# An antibody against the strands and loops of an S1 motif protein

The surface this antibody covers is a patch of strands and loops, rich in charged side chains, on an S1 motif domain-containing protein from Thermosediminibacteraceae. The structures and binding outcomes here are all predictions, with no experimental measurements behind them.

The target sequence: MDELYSGLNRIRGRIIEVTERDVKIEFKGRMGMLRVPLRMLISDRHPSEGDEVELMMSYVTLINDGRS

The starting antibody Fv: VH: EVQLQQSGAELVKAGASVKLSCPASGLSDSLSSFHWVKQRPEQGLEWIGRIFPDDSDTKFDPKFQGKATITADTSSNTAYLQLSSLTSEDTAVYYCARADSSREIYWGQGTTLTVSS VL: DIQMTQSSSSFSVSLGDRVTITCKATEDIFNSLAWYQQKPGSAPRLLISGASTLQTGVPSRFSGSGSGKDYTLSITSLQTEDVATYYCQQLLRSPRTFGGGTKLEIK

A model of the two together, with the target as the first chain:
Amino acid sequence: MDELYSGLNRIRGRIIEVTERDVKIEFKGRMGMLRVPLRMLISDRHPSEGDEVELMMSYVTLINDGRS
Amino acid sequence: EVQLQQSGAELVKAGASVKLSCPASGLSDSLSSFHWVKQRPEQGLEWIGRIFPDDSDTKFDPKFQGKATITADTSSNTAYLQLSSLTSEDTAVYYCARADSSREIYWGQGTTLTVSS
Amino acid sequence: DIQMTQSSSSFSVSLGDRVTITCKATEDIFNSLAWYQQKPGSAPRLLISGASTLQTGVPSRFSGSGSGKDYTLSITSLQTEDVATYYCQQLLRSPRTFGGGTKLEIK
Repeated sequence: MDELYSGLNRIRGRIIEVTERDVKIEFKGRMGMLRVPLRMLISDRHPSEGDEVELMMSYVTLINDGRS
Repeated sequence: EVQLQQSGAELVKAGASVKLSCPASGLSDSLSSFHWVKQRPEQGLEWIGRIFPDDSDTKFDPKFQGKATITADTSSNTAYLQLSSLTSEDTAVYYCARADSSREIYWGQGTTLTVSS
Repeated sequence: DIQMTQSSSSFSVSLGDRVTITCKATEDIFNSLAWYQQKPGSAPRLLISGASTLQTGVPSRFSGSGSGKDYTLSITSLQTEDVATYYCQQLLRSPRTFGGGTKLEIK
């Protein structure tokens, strides 16, 4: 467990669905999908379908060595 | 500069199918969507559907379900509209549009489709 | 699905008039609204995005306003080249419906 972080990366995506409570985001290059509550979106306006977003993310770390 | 050069006018018999194309120029980083819009003679604009080309995610207005198919080719930056089982109700101008966001939208010149009996 | 209504299908106008075109949505669209101008034989031209953001190259006599369900396009000194049909469109979510259009005609 020596390498938790090496830095943050910007992952670009777009909003493909908007509901009254959340948005569905697809990340560029088929990097995955995330459903995010509206309150977690940092924006000066309400999001619309087709709007571009970005996520700052580090490495995903597997947790399964008995520390769980 | 974004430019959409739609395919040329079509005259097609009722019952047949047609595939219209919308090659777009200008830089796209694959986050744009393509939209198709129908306008019958002297009528308003009707949104048909859209595609996000990166994963081919599509949505349609319910009244075009089963009538319209939208595809895209990311390598050529081109969207397509296929219309099946053509009737006189399908005679219209078909516009494509590229949306880079909900606030940045570029239109093609339109393709006239005439369905003959 | 969101429906968009433009209550007037046409207006008779004179050059120099102030013209106001309205558009109403069936639910809040959070300013995710575009205004288009269309002349016969041409594609729609985007005038306003985000309810109030004037597009590059659009004359400053055009303006957009509104919020919630109710939106307005204004022209403050009508010119001959402004005679056209005007459409609103909501862009909050699919299907991205248009209003029925409002045609300006010279008296």

Binder residues carry H: for the heavy chain or L: for the light chain, and target residues have no prefix. Numbering is sequential along each chain. Each variant is built on, and compared with, the best design so far, called the reference.

## Around Ile16 and the Lys28 to Arg30 loop

If H:Asp57Tyr/L:Phe30Leu goes into the binder, is the complex more or less stable? Far less stable, by prediction. In the reference, H:Asp57 grazes Ile16 and L:Phe30 rests against His46. The variant cannot be placed reliably on the target, so there are no new contacts to show which substitution is responsible.

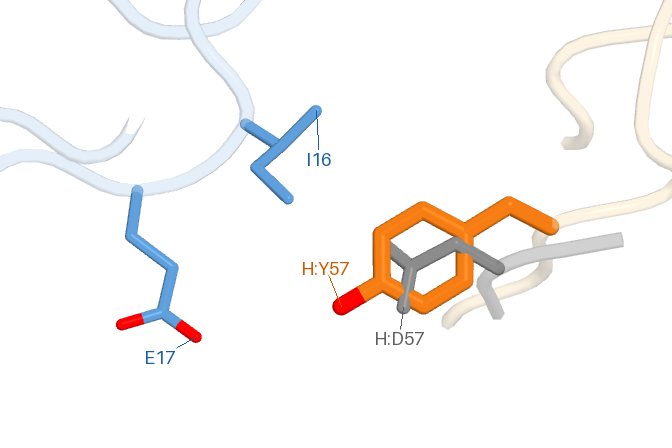
H:Asp57Tyr near Ile16 and Glu17, with the old side chain in gray, the new one in orange and target residues in blue. These views use one predicted model apiece and draw its polar contacts as dashes; the text goes by what most predictions agree on, which may be fewer bonds.

Would H:Asp54Ala/L:Ser94Val hurt how the binder sticks? Yes, it is predicted to hurt badly. H:Asp54 hydrogen-bonds to the Gly29 backbone, while L:Ser94 bonds to Glu49 through both backbone and side chain. No dependable complex emerges, but neither new side chain can form hydrogen bonds, a plausible cost at either site.

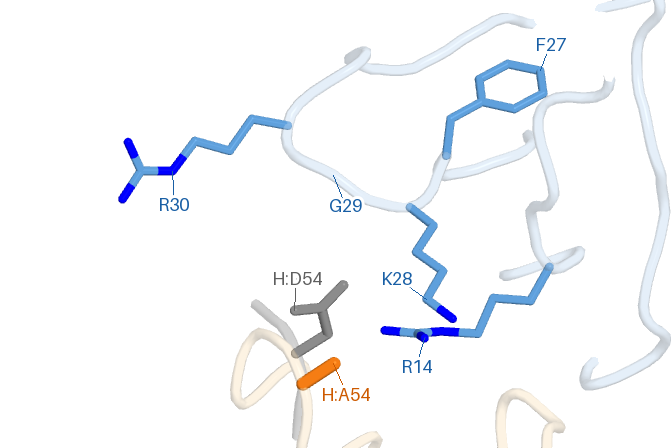
H:Asp54Ala with Arg14 and the stretch from Phe27 to Arg30.

Is H:Asp54Glu/L:Phe30Met a gain or a loss for binding? Neither, as modelled. The longer H:Glu54 keeps the bond to Gly29 and adds contact with Arg30, and L:Met30 takes over the contact with His46. Both seem to do much the same job as before, and the reference stays.

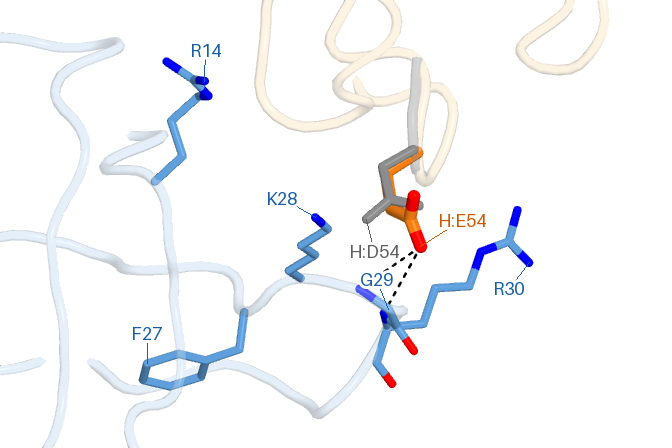
H:Asp54Glu beside Lys28, Gly29 and Arg30.

How does H:Asp54Leu/H:Asp55Glu affect the favourability of binding? It is predicted to go up, and this variant becomes the reference. H:Leu54 gives up the hydrogen bonds to the loop and lies against Glu26. H:Asp55 pairs with Arg14 but sits near the like charge of Glu26, whereas H:Glu55 forms a salt bridge with Arg30.

Removing one acid and lengthening the other may ease repulsion around Glu26, though neither substitution is tested alone. Elsewhere, H:Phe52 gains contact with Glu49 and H:Asp57 settles against Ile16.

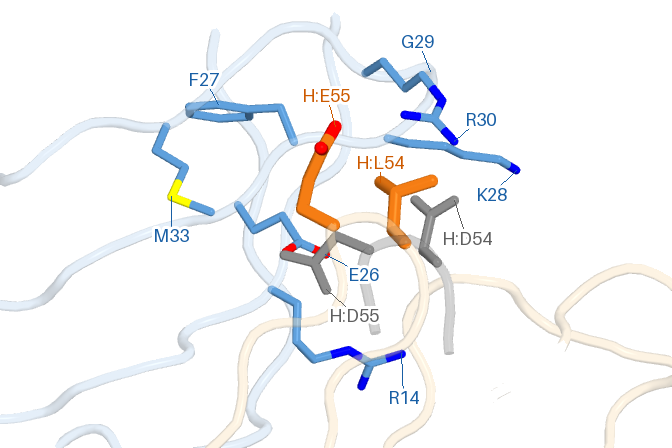
H:Asp54Leu/H:Asp55Glu among Arg14, Glu26, Lys28 and Arg30.

## His46, Glu49 and the Arg14 strand

With L:Phe30Tyr in place, is the complex more or less stable? About equally stable in the prediction, so the reference stands. Either ring leans on His46, and the added hydroxyl appears to contribute little.

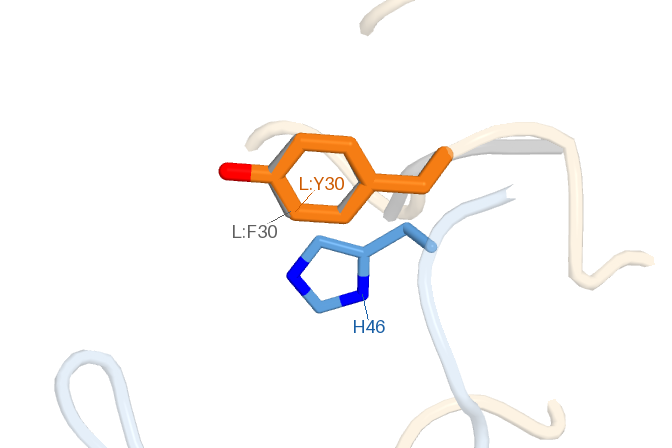
L:Phe30Tyr next to His46.

Does H:Arg103Ala/L:Ser94Asn weaken the binder's hold? Yes, the expected loss is large. H:Arg103 lies against Arg45 despite their shared charge, and L:Ser94 hydrogen-bonds to Glu49. The variant has no trustworthy bound structure. Both variants that replace L:Ser94 end this way, hinting that its small hydroxyl side chain matters, but each carries another substitution.

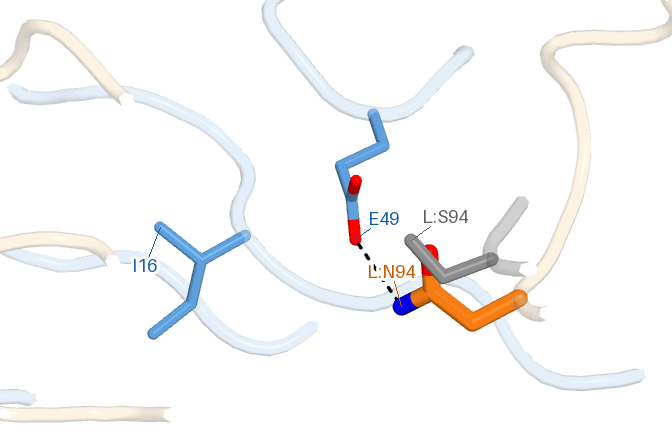
L:Ser94Asn with Ile16 and Glu49.

Would H:Leu31Trp/H:Asp57Asn be a gain or a loss? A predicted gain, and both substitutions join the reference. H:Trp31 covers Gly13, Arg14 and Lys28 as the leucine does, although here it lacks the Arg12 contact and the backbone bond to Arg14. H:Asn57 only brushes Ile16.

A broad ring may suit the flat surface over a glycine, flanked by long arginine and lysine side chains. Removing the charge at H:57 could also account for the gain.

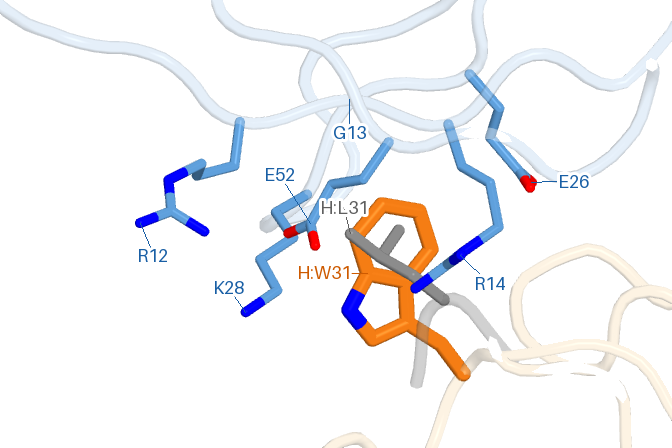
H:Leu31Trp among Arg12, Gly13, Arg14 and Lys28.

What does H:Arg50Lys/H:Ser101Lys do to the favourability of binding? It drops sharply in the prediction. H:Arg50 both pairs with Glu49 and hydrogen-bonds to the Ile16 backbone, while lysine keeps only the salt bridge. H:Lys101 makes just glancing contacts, like the serine, and the backbone bond from H:Ser102 to Asp51 disappears. Arginine's branched tip may be needed to hold two partners, though the lysine at H:101 could also be disturbing its loop.

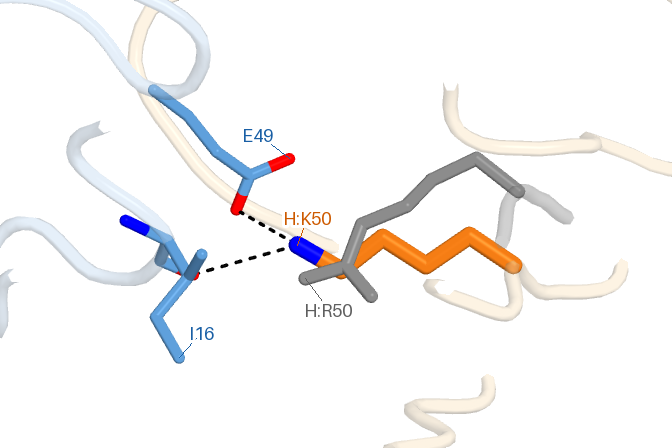
H:Arg50Lys alongside Ile16 and Glu49.

Is the complex more or less stable with H:Asn57Asp/H:Arg103Lys? Less stable, as computed. The restored H:Asp57 sits closer against Ile16, but H:Lys103 loses the contact with Arg45, and neighbouring H:Ser102 loses both bonds to Asp51. Arginines can stack despite their like charges, so H:Arg103 may help position this loop. The returning acid may contribute too.

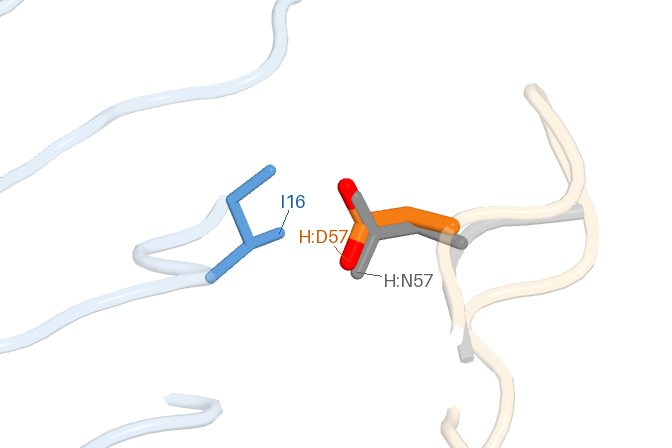
H:Asn57Asp beside Ile16.

Would H:Asp29Asn/L:Leu92Asn hurt binding? Yes, severely, according to the prediction. H:Asp29 only skims Lys28 in this reference, and its replacement has no lasting contact. L:Asn92 keeps leucine's backbone-to-backbone bond with Glu49. These contacts do not explain so large a loss.

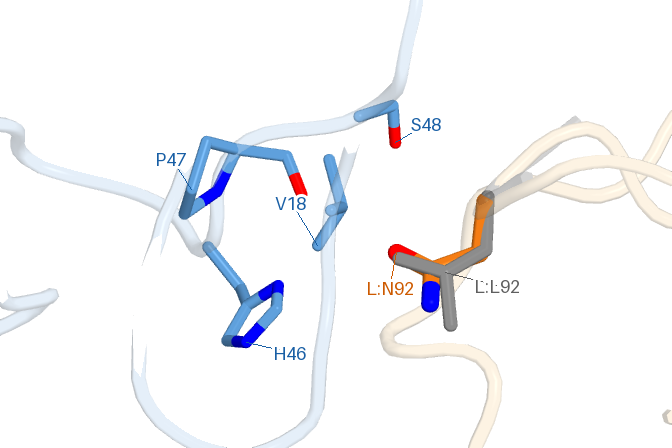
L:Leu92Asn near Val18, His46, Pro47 and Ser48.

On the reference that now carries H:Trp31 and H:Asn57, is L:Phe30Tyr a gain or a loss? Neither is predicted, and phenylalanine stays. The ring again meets His46, which seems to accept several sizeable side chains equally well.

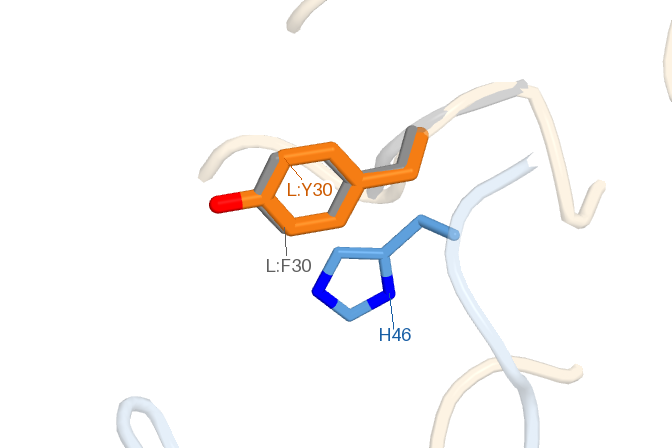
L:Phe30Tyr and the target's His46.

## The heavy-chain loops facing Arg14 and Asp51

How is the favourability of binding affected by H:Ala99Gln? It is computed to go down. Neither residue makes steady contact with the target, so the effect is probably indirect, with the larger side chain shifting its neighbours. H:Asp100 loses its backbone bond to Arg14, H:Phe52 leaves Glu49 and H:Leu54 leaves Glu26. New contacts, including a salt bridge from H:Arg103 to Asp51, apparently do not compensate.

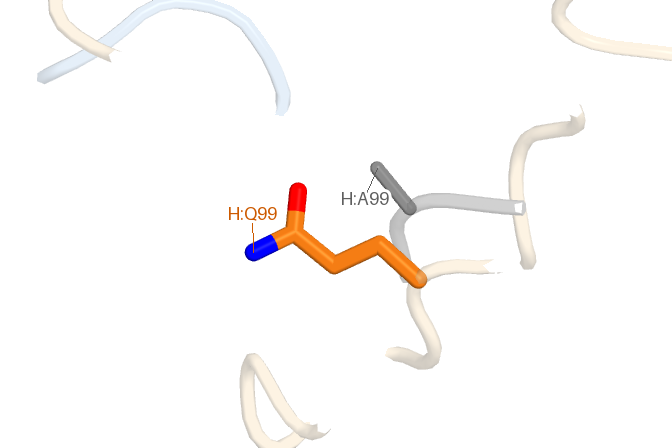
H:Ala99Gln, with no target residue near enough to draw.

If H:Ser32Gly/L:Arg93Thr goes in, is the complex more or less stable? It is expected to be less stable. Glycine loses the hydrogen bond from H:Ser32 to Arg14, while both residues at L:93 only graze Val18 and Glu49. The missing bond is the more visible explanation, although the pair leaves the cause open.

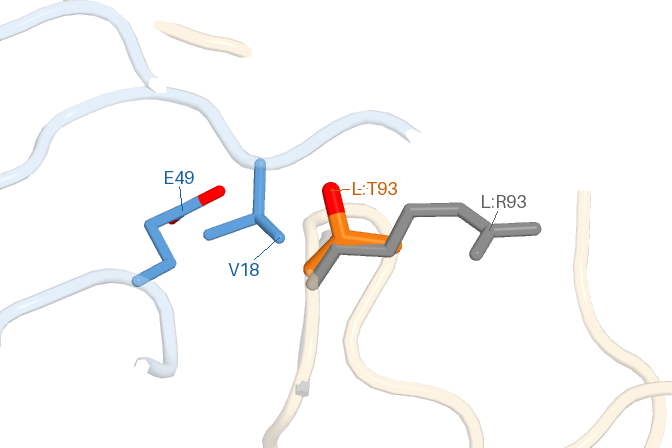
L:Arg93Thr near Val18 and Glu49.

Would H:Asp100Leu hurt how the binder sticks? No, it is predicted to help, and it enters the reference. The backbone bond to Arg14 survives, leucine adds no new contact, and H:Glu55 moves off Glu26. The contacts offer no clear cause. One possibility is that shedding an acid with no target partner lowers the cost of approaching a surface bearing Glu49, Asp51 and Glu52.

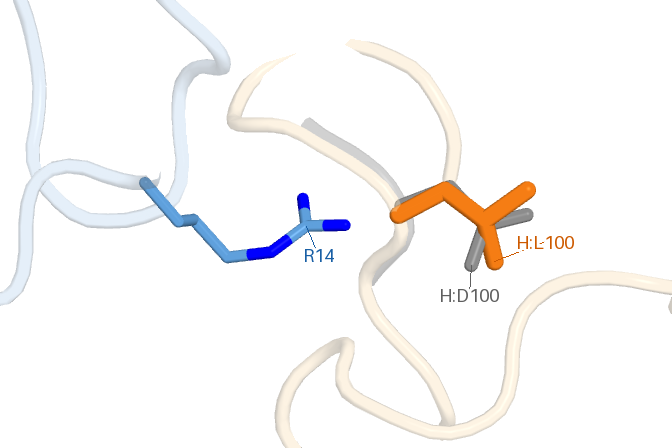
H:Asp100Leu beside Arg14.

Does H:Ala99Gln/L:Phe30Tyr bring a gain or a loss? A loss in modelled binding. H:Gln99 now just reaches Glu49, and L:Tyr30 keeps the His46 contact. On its own the tyrosine is neutral and the glutamine unfavourable, so the glutamine is the likely cause.

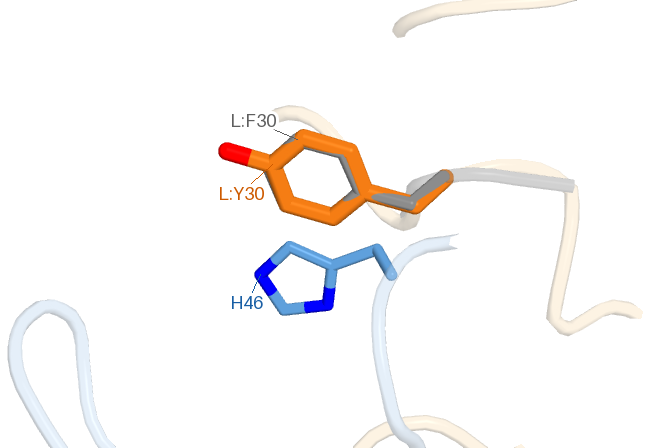
L:Phe30Tyr shown with His46.

How does the favourability of binding respond to H:Leu54Asn/H:Ser102Lys? It is predicted to fall steeply. In this reference H:Leu54 lies across Glu26, Lys28 and Arg30, whereas asparagine makes only faint contact with Glu26 and Phe27. H:Lys102 reaches Ser48 and forms a salt bridge with Asp51, replacing serine's hydrogen bonds to that acid.

Meanwhile, Arg14 loses its salt bridge with H:Asp29 and its bond to the H:Leu100 backbone. Whichever substitution drives this, the new charge pair seems a poor trade for the wider fit.

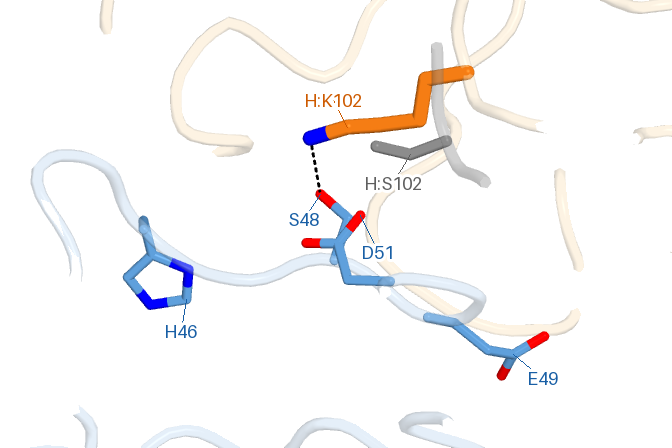
H:Ser102Lys among His46, Ser48, Glu49 and Asp51.

## The interface as a whole

The best design carries H:Leu31Trp/H:Asp54Leu/H:Asp55Glu/H:Asp57Asn/H:Asp100Leu. Its interface is modelled with confidence, and its predicted binding is far better than that of the starting antibody.

Its sequence: VH: EVQLQQSGAELVKAGASVKLSCPASGLSDSWSSFHWVKQRPEQGLEWIGRIFPLESNTKFDPKFQGKATITADTSSNTAYLQLSSLTSEDTAVYYCARALSSREIYWGQGTTLTVSS VL: DIQMTQSSSSFSVSLGDRVTITCKATEDIFNSLAWYQQKPGSAPRLLISGASTLQTGVPSRFSGSGSGKDYTLSITSLQTEDVATYYCQQLLRSPRTFGGGTKLEIK

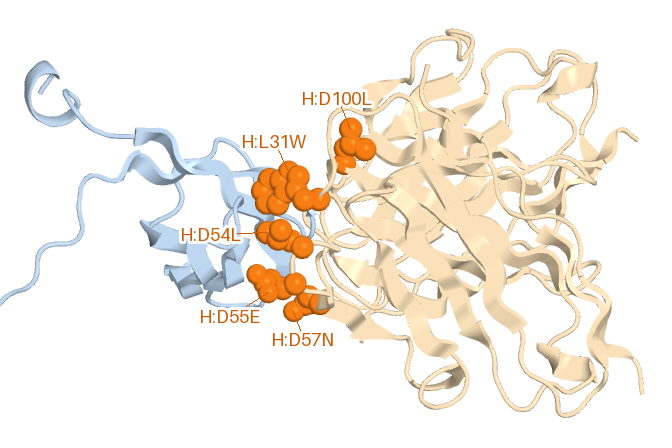
The whole final complex, with the target in pale blue, the binder in pale orange and side chains that differ from the start as orange spheres.

The predictions favour a binder that surrounds Glu49 with polar partners: salt bridges from H:Arg50 and L:Arg96, the hydroxyl of L:Ser94 and the backbone of L:Leu92. Nearby, they favour keeping the small H:Ser102 bonded to Asp51 and H:Arg103 against Arg45. The evidence for keeping these comes from contacts and paired substitutions, so their individual weights are uncertain.

Across the rest of the patch, they favour broad or nonpolar side chains: H:Trp31 over Gly13 and Arg14, H:Phe52 against Ile16, and H:Leu54 along Glu26 and Lys28, with H:Glu55 reaching Arg30. Every improving variant removes a negative charge, although only H:Asp100Leu isolates that kind of change. L:30 is more forgiving, with tyrosine and apparently methionine serving as well as phenylalanine against His46.

The predictions argue against glutamine in place of the small H:Ala99, and for caution in swapping interface arginines for lysine or replacing serines that hydrogen-bond to the target, even when the replacement offers a new salt bridge.